# Mutating an antibody against a bacterial toxin

The target is a bacterial toxin, or possibly one domain of it: MIDLAKITGFDWDDGNARKNDKHDVSTAEAEQIFFNDPLLLLADGKHSQGESRFHALGKTDEGRTLHITFTLRKAGEKIRVISARDMHRKERKIYEQTT

The starting antibody Fv, numbered sequentially along each chain: VH: EVQLVQSGAEVKKPGASVKVSCKASGYTFTEKYTHWVRQAPGQGLEWIGGIYSRNGDTKYRQKFQGRVTMTADTSTSTVYMELSSLRSEDTAVYYCARGRRDGFDASGTPALGVWGQGTLVTVSS VL: DVQVTQSPSSLSASVGDRVTITCRSSQSLSEYLLYNALSWYLHKPGKAPQLLIYEASNRASGVPDRFSGSGSGTDFTLTISSLQPEDFATYYCMQPLKAPRTFGQGTKVEIK

A model of the two together, with the target as the first chain:
Amino acid sequence: MIDLAKITGFDWDDGNARKNDKHDVSTAEAEQIFFNDPLLLLADGKHSQGESRFHALGKTDEGRTLHITFTLRKAGEKIRVISARDMHRKERKIYEQTT
Amino acid sequence: EVQLVQSGAEVKKPGASVKVSCKASGYTFTEKYTHWVRQAPGQGLEWIGGIYSRNGDTKYRQKFQGRVTMTADTSTSTVYMELSSLRSEDTAVYYCARGRRDGFDASGTPALGVWGQGTLVTVSS
Amino acid sequence: DVQVTQSPSSLSASVGDRVTITCRSSQSLSEYLLYNALSWYLHKPGKAPQLLIYEASNRASGVPDRFSGSGSGTDFTLTISSLQPEDFATYYCMQPLKAPRTFGQGTKVEIK
């Protein structure tokens, strides 16, 4: 089980800050989804083992609906965004039902 | 301290409208949905709908669609619920509520962790 | 709509008794989520509802240890291990996963 209550911020470096340019998602937008209600943490299926990778559905301040893949760093105190993109149609349907 | 403070009790006649306010403090209002839940005498809890404070997006339970309007005023951190065409069965205590999630405490569903004190609305001939 | 059904509708118990209330959902509350989307509330006349349990098993802040939640998918249980005088109230489960949010019909716990 993931414990986001320990989070104090985000872990950005060159390796992940520019990785999401092909989806045109800024670091600011990626961070915003973790503050806006709702935030849905998705199951990665029965075979999600090993690396602690997590998937989230959320929205930016402007209402853009994003899917974020992330991990936890610095003893679970920092969110490291691995991938950020717009939600697919199925994901958006799931997300909008929860509002 | 996180608080939701509601307007006072109302007595209305059938066919009238009522507008209940819910003033929020102690949190970032624009990041949250505010929900309305009521309880009629002798009945269980019933969700009416919710509104997202930043942009005013709403969802209403279908039985209230067309009679309920929720609005948010970000300058005063206040949510309003207006119920029109009142009937005697609308007599109830109306609560506003907010999800428990606060900042990075993101595990979980929008369980309703913070509640207003309730507003009694009485609809009588 | 997702239906949630509680059992029993009411029960009589004495201080010190162990009380168990069940909630059954018409749809899975965990299918695509990392958690179970089910919460439990306590409600007394004249007071606002109080959140007891969120995500099926997590105790809300300030809730005594005698309250516990369990279950997954469609079947959930609230347990009060040793009933106290302040616990005589009506208990509700709620699913917040799909609008409209729906409450169980309630379980009234009365003094025997």
């Amino acid at each position: 089980m993931i414990d986001l209550a320990k989070i104090t911020g985000f872990d950005w470096d060159d390796g992940n800050a520019r990785k999401n340019d092909k989806h045109d998602v800024s670091t600011a937008e990626a961070e915003q989804i973790f503050f806006n209600d709702p935030l849905l943490l998705l199951a990665d299926g029965k075979h999600s083992q090993g690396e602690s990778r997590f998937h989230a559905l959320g929205k930016t301040d402007e209402g853009r609906t994003l899917h974020i893949t992330f991990t936890l760093r610095k003893a679970g105190e920092k969110i490291r965004v691995i991938s950020a993109r717009d939600m697919h149609r199925k994901e958006r349907k799931i997300y909008e039902q929860t509002t | 301290e996180v608080q939701l403070v509601q307007s006072g009790a109302e007595v209305k006649k059938p066919g009238a409208s009522v507008k209940v306010s819910c003033k929020a403090s102690g949190y970032t209002f624009t990041e949250k949905y505010t929900h309305w839940v009521r309880q009629a005498p002798g009945q269980g809890l019933e969700w009416i709908g919710g509104i997202y404070s930043r942009n005013g997006d709403t969802k209403y339970r279908q039985k209230f669609q067309g009679r309920v309007t929720m609005t948010a005023d970000t300058s005063t951190s206040t949510v309003y619920m207006e119920l029109s065409s009142l009937r005697s069965e609308d007599t109830a205590v109306y609560y506003c509520a907010r999800g428990r999630r606060d900042g990075f405490d993101a595990s979980g569903t929008p369980a309703l962790g913070v509640w207003g004190q309730g507003t009694l609305v009485t609809v009588s001939s | 709509d997702v239906q949630v059904t509680q059992s029993p509708s009411s029960l009589s118990a004495s201080v010190g008794d162990r009380v168990t209330i069940t909630c059954r959902s018409s749809q899975s509350l965990s299918e695509y989520l990392l958690y179970n989307a089910l919460s439990w509330y306590l409600h007394k006349p004249g007071k606002a509802p109080q959140l007891l349990i969120y995500e099926a098993s997590n105790r809300a802040s300030g809730v005594p240890d005698r309250f516990s939640g369990s279950g997954s998918g469609t079947d959930f249980t609230l347990t009060i291990s040793s009933l106290q005088p302040e616990d005589f109230a009506t208990y509700y489960c709620m699913q917040p996963l799909k609008a409209p949010r729906t409450f169980g019909q309630g379980t009234k716990v009365e003094i025997k």

Every structure here, and every gain, loss or neutral effect, is a computational estimate rather than a measurement.

## Trial 1: Light-chain Y35P

Y35P, in light-chain CDR-L1, ranks worse than the starting design, which remains the parent sequence. The tyrosine rests against target L41, whereas the proline variant cannot be placed reliably on the toxin. Proline removes the aromatic ring and restricts the backbone, and either change could be responsible.

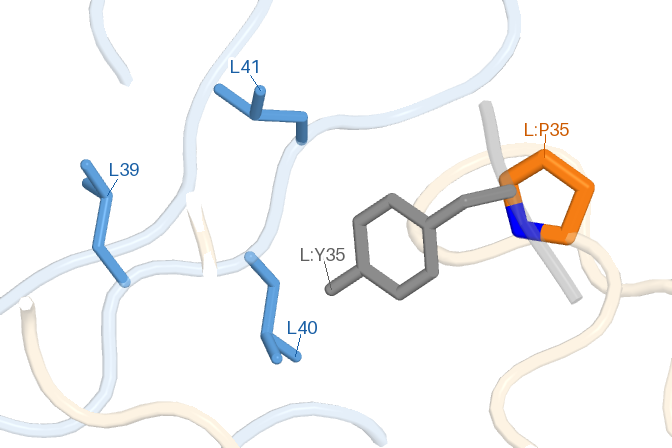
Light-chain Y35P laid onto the parent's pose, with the old side chain gray, the new one orange and target L39, L40 and L41 blue. The close-ups each come from a single predicted structure, whose polar contacts are dashed; only those that persist from model to model count as bonds in the text.

## Trial 2: Light-chain Y32Q

With Y32Q, also in CDR-L1, predicted affinity falls. Light-chain Y32 forms a backbone-to-backbone hydrogen bond with target A43 and lies against I94. The variant's binding mode is uncertain. Glutamine could in principle make the same backbone bond, so the missing ring is the likelier cause.

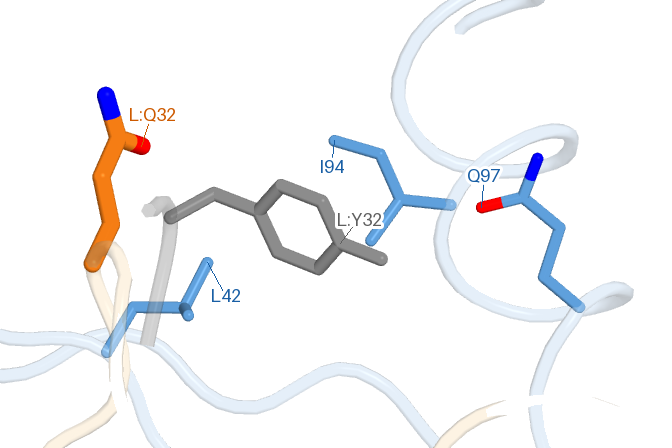
Light-chain Y32Q beside target L42, I94 and Q97.

## Trial 3: Light-chain K98Q

The CDR-L3 mutation K98Q is expected to reduce affinity. The lysine only grazes target Q97, and the glutamine variant yields no dependable model of the complex. Losing the positive charge may matter, but so faint a contact does not explain the result.

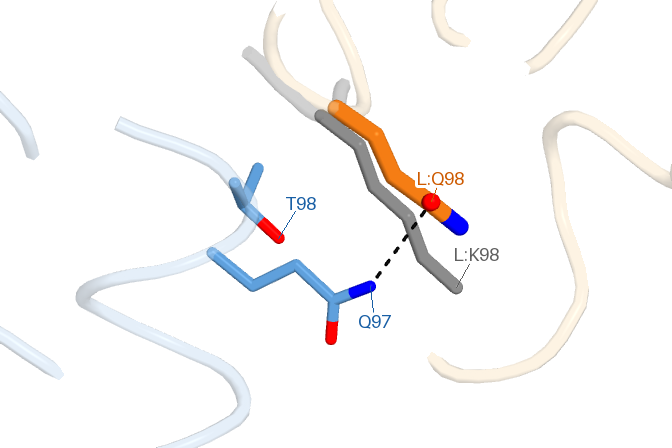
Light-chain K98Q with target Q97 and T98.

## Trial 4: Light-chain L33A

L33A shortens a CDR-L1 side chain, and the modelled interaction gets weaker. The leucine sits at the fringe of target L40 through A43, and with alanine the antibody's placement becomes unclear. Leucine may help position its light-chain neighbours Y32 and L34, which both hydrogen-bond to the target backbone.

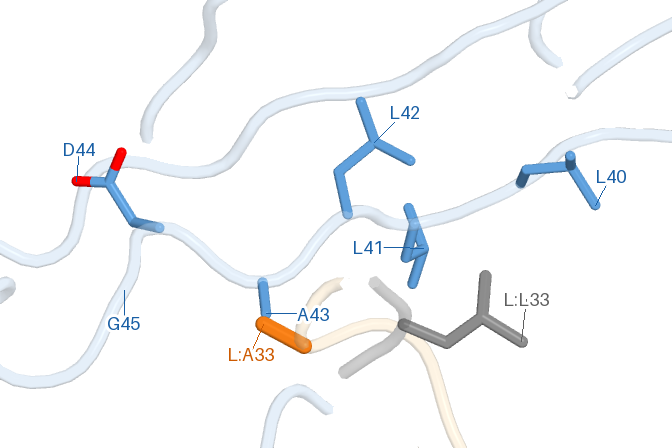
Light-chain L33A overlaid on the parent's pose, along target L40 through G45.

## Trial 5: Light-chain Y32W

Y32W puts a larger aromatic residue into CDR-L1 and brings a predicted loss. Tyrosine's contacts with target A43 and I94 cannot be confirmed in the variant, whose pose is unreliable. Aromatic character alone seems insufficient here, perhaps because tryptophan's double ring is the wrong shape for the space.

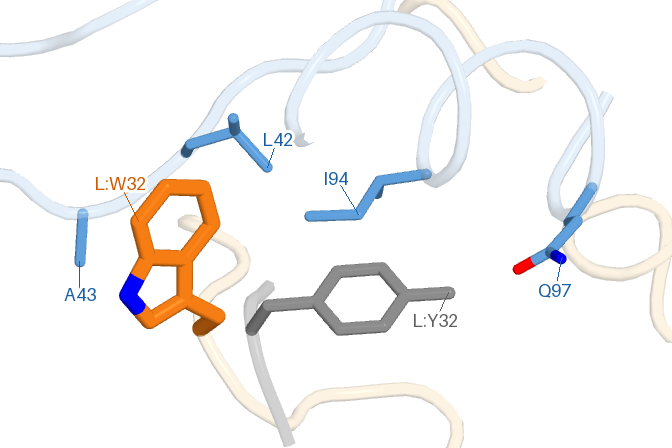
Light-chain Y32W near target L42, A43, I94 and Q97.

## Trial 6: Light-chain L34Y

Predicted affinity drops with L34Y in CDR-L1. The leucine meets target L41 through both nonpolar contact and a hydrogen bond between their backbones. No trustworthy arrangement emerges for tyrosine. Backbone pairing holds chains close together, which may leave too little room for a longer, more rigid side chain.

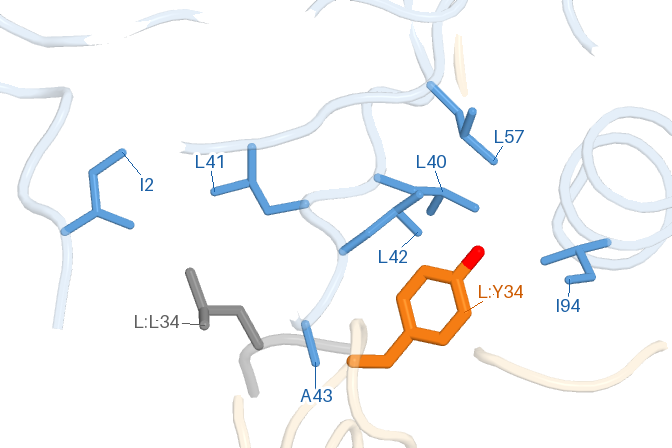
Light-chain L34Y on the parent's pose, among target residues including L40, L41, L42 and L57.

## Trial 7: Heavy-chain F104W

F104W, in heavy-chain CDR-H3, leaves predicted affinity about the same and is not kept. Phenylalanine nestles into a hydrophobic patch of target I7, F10, F34, F35 and I79. Tryptophan retains I7, F10 and F35, while light-chain L34 gains contact with target L42. The patch appears to accept either aromatic residue, with no advantage to the larger one.

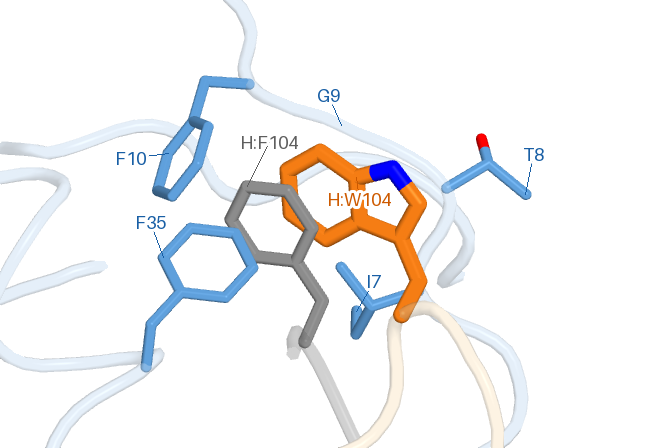
Heavy-chain F104W, with the parent laid onto the new pose, beside target I7 through F10 and F35.

## Trial 8: Heavy-chain K32E

K32E reverses a charge in CDR-H1, and the variant ranks worse. The lysine lies just within reach of target F35 and D37. Glutamate would put a negative charge near that aspartate, so repulsion is plausible, although the variant's structure is too uncertain to show it.

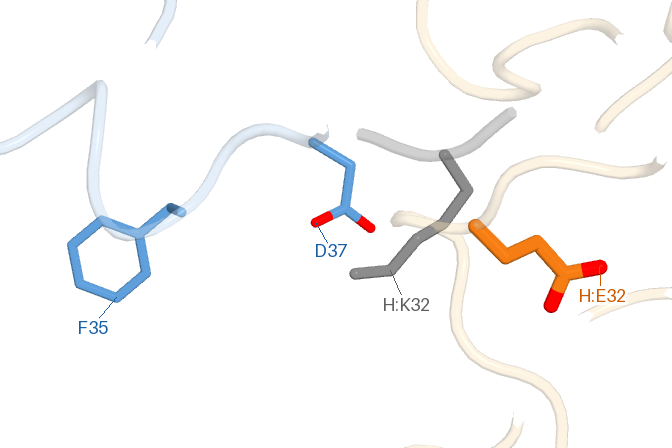
Heavy-chain K32E next to target F35 and D37.

## Trial 9: Light-chain Y32D

The modelled interaction weakens with Y32D in CDR-L1. Tyrosine's backbone bond to target A43 and its contact with I94 give way to an unresolved binding mode. Aspartate is short and charged, probably a poor partner for a nonpolar isoleucine. The starting design is still the parent sequence.

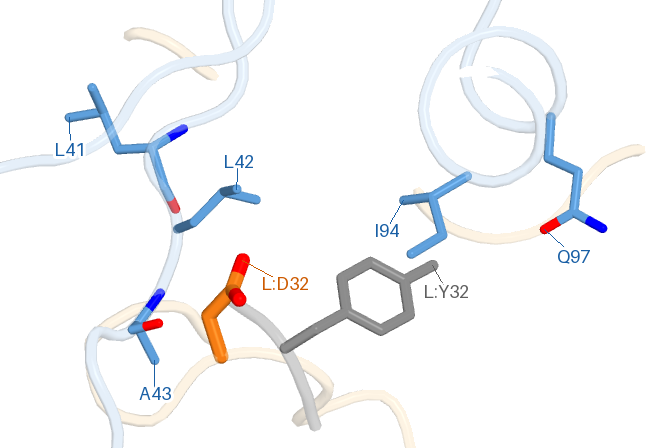
Light-chain Y32D placed on the parent's pose, with target L41, L42, A43, I94 and Q97.

## Trial 10: Heavy-chain N55H

With N55H in CDR-H2, predicted affinity rises. Asparagine has no consistent contact with the toxin, but histidine hydrogen-bonds to the backbone of target D61 and leans against E62. Its ring offers more reach and surface while staying polar, which likely suits this acidic loop. Although heavy-chain Y33 loses its hydrogen bond to target K59, the variant becomes the parent sequence.

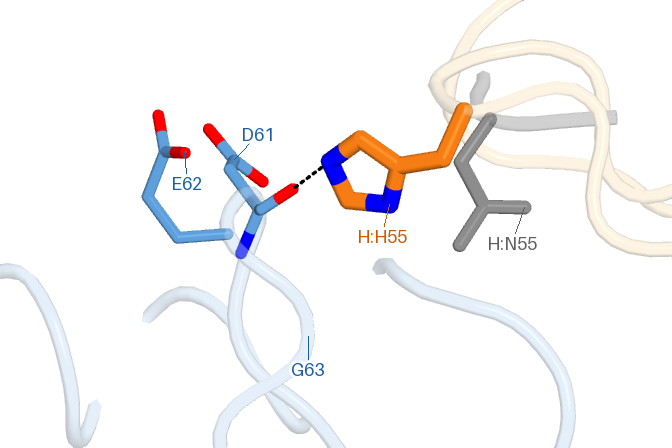
Heavy-chain N55H alongside target D61, E62 and G63.

## Trial 11: Light-chain Y32L

Y32L in CDR-L1 ranks far worse than the new parent sequence. Leucine might seem a natural partner for target I94, which the tyrosine touches, yet the variant has no convincing pose. Glutamine, tryptophan, aspartate and leucine all fall short, suggesting that the site favors tyrosine's particular shape, possibly together with its hydroxyl.

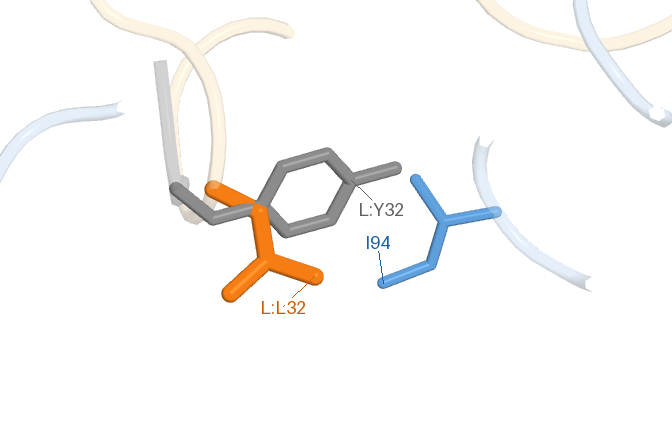
Light-chain Y32L superimposed on the parent's pose, near target I94.

## Trial 12: Light-chain P96S

The CDR-L3 mutation P96S is expected to enhance affinity. Proline only brushes target T98 and serine makes no lasting contact, so the effect is probably indirect, with a more flexible backbone letting nearby residues resettle.

Light-chain K98 now presses against target Q97, light-chain L33 meets target L40, and heavy-chain K59 hydrogen-bonds to the backbone of target T98. In exchange, light-chain L97 loses its backbone hydrogen bond to target T98, and light-chain Y35 loses contact with target M1. P96S joins N55H in the parent sequence.

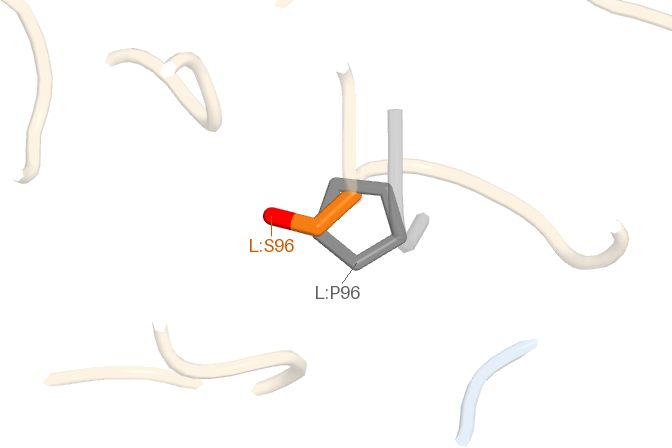
Light-chain P96S, with no target residue close enough to draw.

## Trial 13: Heavy-chain D105G

D105G removes a CDR-H3 side chain with little change in predicted affinity. Aspartate skims target L4, A5 and L39, and glycine is similarly peripheral to L4 and F34. Elsewhere, heavy-chain Y33 picks up contact with target P38. The aspartate seems to contribute little in this setting, and the parent sequence stays as it is.

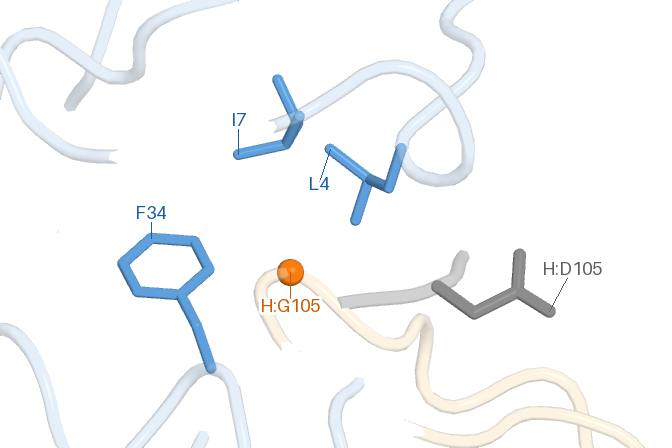
Heavy-chain D105G, with the parent overlaid on the new pose, near target L4, I7 and F34.

## Trial 14: Heavy-chain R54Q

R54Q in CDR-H2 produces a predicted loss. Arginine lies against target D61, forms a salt bridge with it and hydrogen-bonds to N36. Neutral glutamine manages only a hydrogen bond to the D61 backbone.

Farther away, light-chain L34 gains contact with target A43, but hydrogen bonds disappear between heavy-chain K59 and target T98 and between light-chain R101 and target T99. The lost charge pair is probably part of the cost.

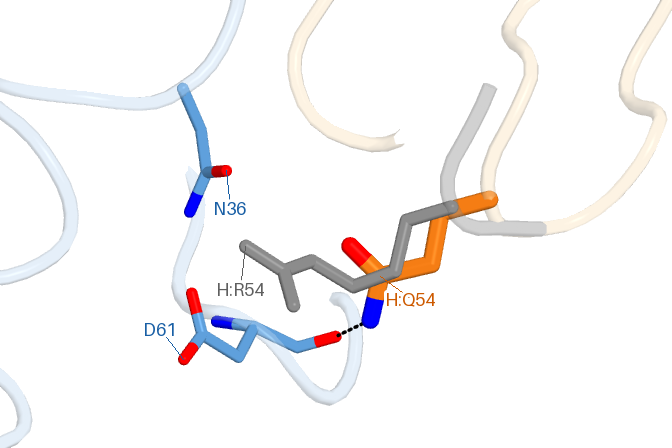
Heavy-chain R54Q with target N36 and D61.

## Trial 15: Heavy-chain R54K

R54K keeps the positive charge at the same position and ranks worse. Lysine preserves the salt bridge to target D61 but lacks arginine's close fit against it and the hydrogen bond to N36. Light-chain L33 also loses contact with target L40. Together with R54Q, this suggests that arginine's flat, branched tip matters as well as its charge.

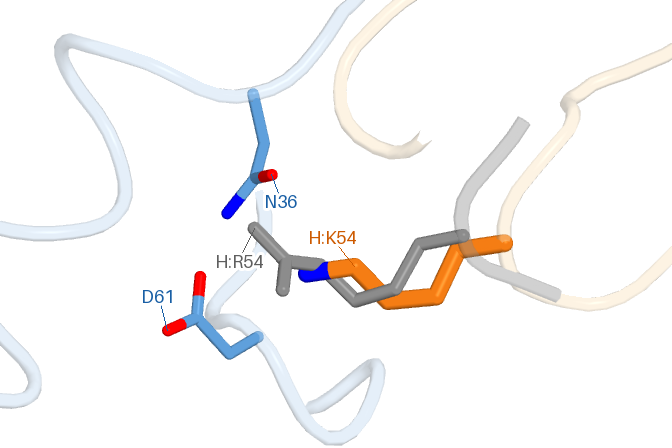
Heavy-chain R54K beside target N36 and D61.

## Trial 16: Heavy-chain A106L

A106L enlarges a CDR-H3 side chain, and the modelled interaction gets much stronger. In the parent sequence, alanine touches target L41. Leucine instead settles among target L4, I7, F34 and F70, and its backbone hydrogen-bonds to that of L4.

Heavy-chain F104 shifts too, trading target F34 and I79 for T8 and G9. The likely explanation is that leucine fills hydrophobic space that alanine cannot reach, letting the loop cover more of the patch. The mutation is carried forward.

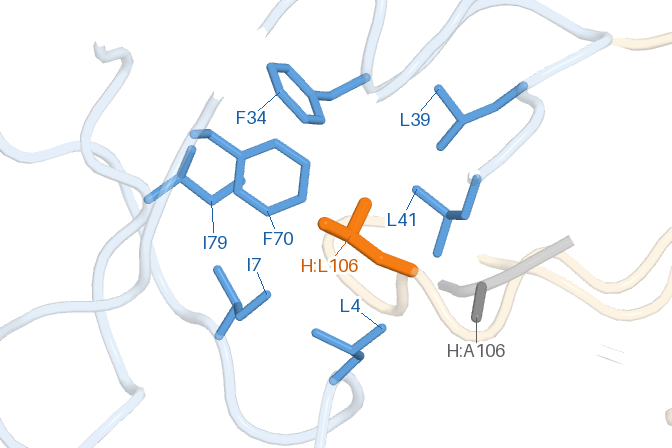
Heavy-chain A106L among target L4, I7, F34, L39, L41, F70 and I79.

## Trial 17: Heavy-chain D105W

With D105W in CDR-H3, predicted affinity falls sharply. In the current parent sequence, aspartate rests on target A5, whereas tryptophan contacts I7. Heavy-chain L106, R101 and K59 lose their hydrogen bonds to the target backbone at L4, F34 and T98, respectively.

New hydrogen bonds from heavy-chain R54 to target D61 and from light-chain L97 to target T98 apparently do not compensate. Since glycine is tolerated here in an earlier parent, tryptophan's bulk probably disturbs the loop's fit. The mutation is not kept.

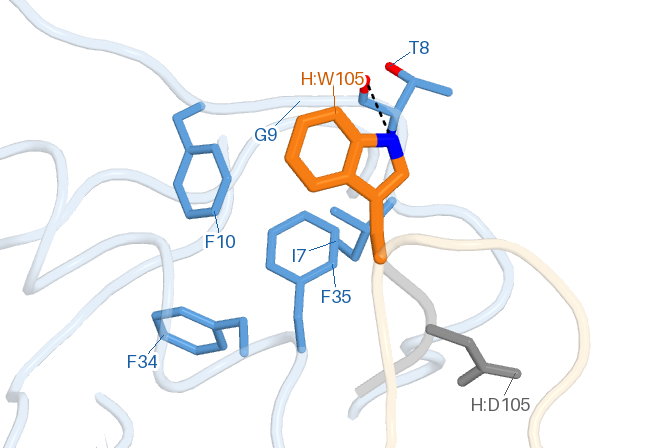
Heavy-chain D105W, with the parent laid onto the new pose, near target I7 through F10, F34 and F35.

## What this target wants from a binder

The best design combines heavy-chain N55H and A106L with light-chain P96S. It ranks far better than the start, and its interface is predicted with confidence.

Its sequence is: VH: EVQLVQSGAEVKKPGASVKVSCKASGYTFTEKYTHWVRQAPGQGLEWIGGIYSRHGDTKYRQKFQGRVTMTADTSTSTVYMELSSLRSEDTAVYYCARGRRDGFDLSGTPALGVWGQGTLVTVSS VL: DVQVTQSPSSLSASVGDRVTITCRSSQSLSEYLLYNALSWYLHKPGKAPQLLIYEASNRASGVPDRFSGSGSGTDFTLTISSLQPEDFATYYCMQSLKAPRTFGQGTKVEIK

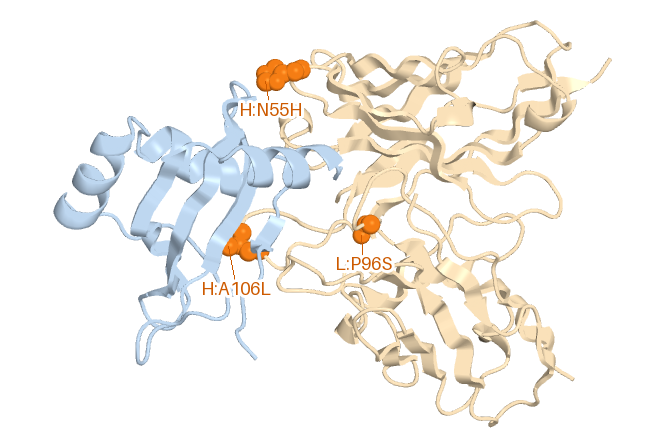
The whole final complex, with the target pale blue, the antibody pale orange and side chains that differ from the start as orange spheres.

At the hydrophobic patch around target L4, I7, F10, F34 and F35, the predictions favor leucine at heavy-chain 106 and an aromatic residue at 104. Near target N36, D61 and E62, they favor side chains that combine hydrogen bonding with a flat surface: arginine at heavy-chain 54 and histidine at 55. Lysine is preferred over glutamate at heavy-chain 32, which forms a salt bridge with target D37 in the final model.

Along target L40 through A43, the predictions favor keeping light-chain Y32, L33, L34 and Y35, which together supply backbone pairing and nonpolar contact. Near target Q97 through T99, they favor serine at light-chain 96 and lysine at 98.

The changes to avoid, by these estimates, are replacing light-chain Y32 or heavy-chain R54, even with similar residues, and placing alanine, tyrosine or proline at light-chain 33, 34 or 35, respectively. Heavy-chain 105 appears best kept small: added bulk brings a large predicted gain at 106, but a large predicted loss just one residue away.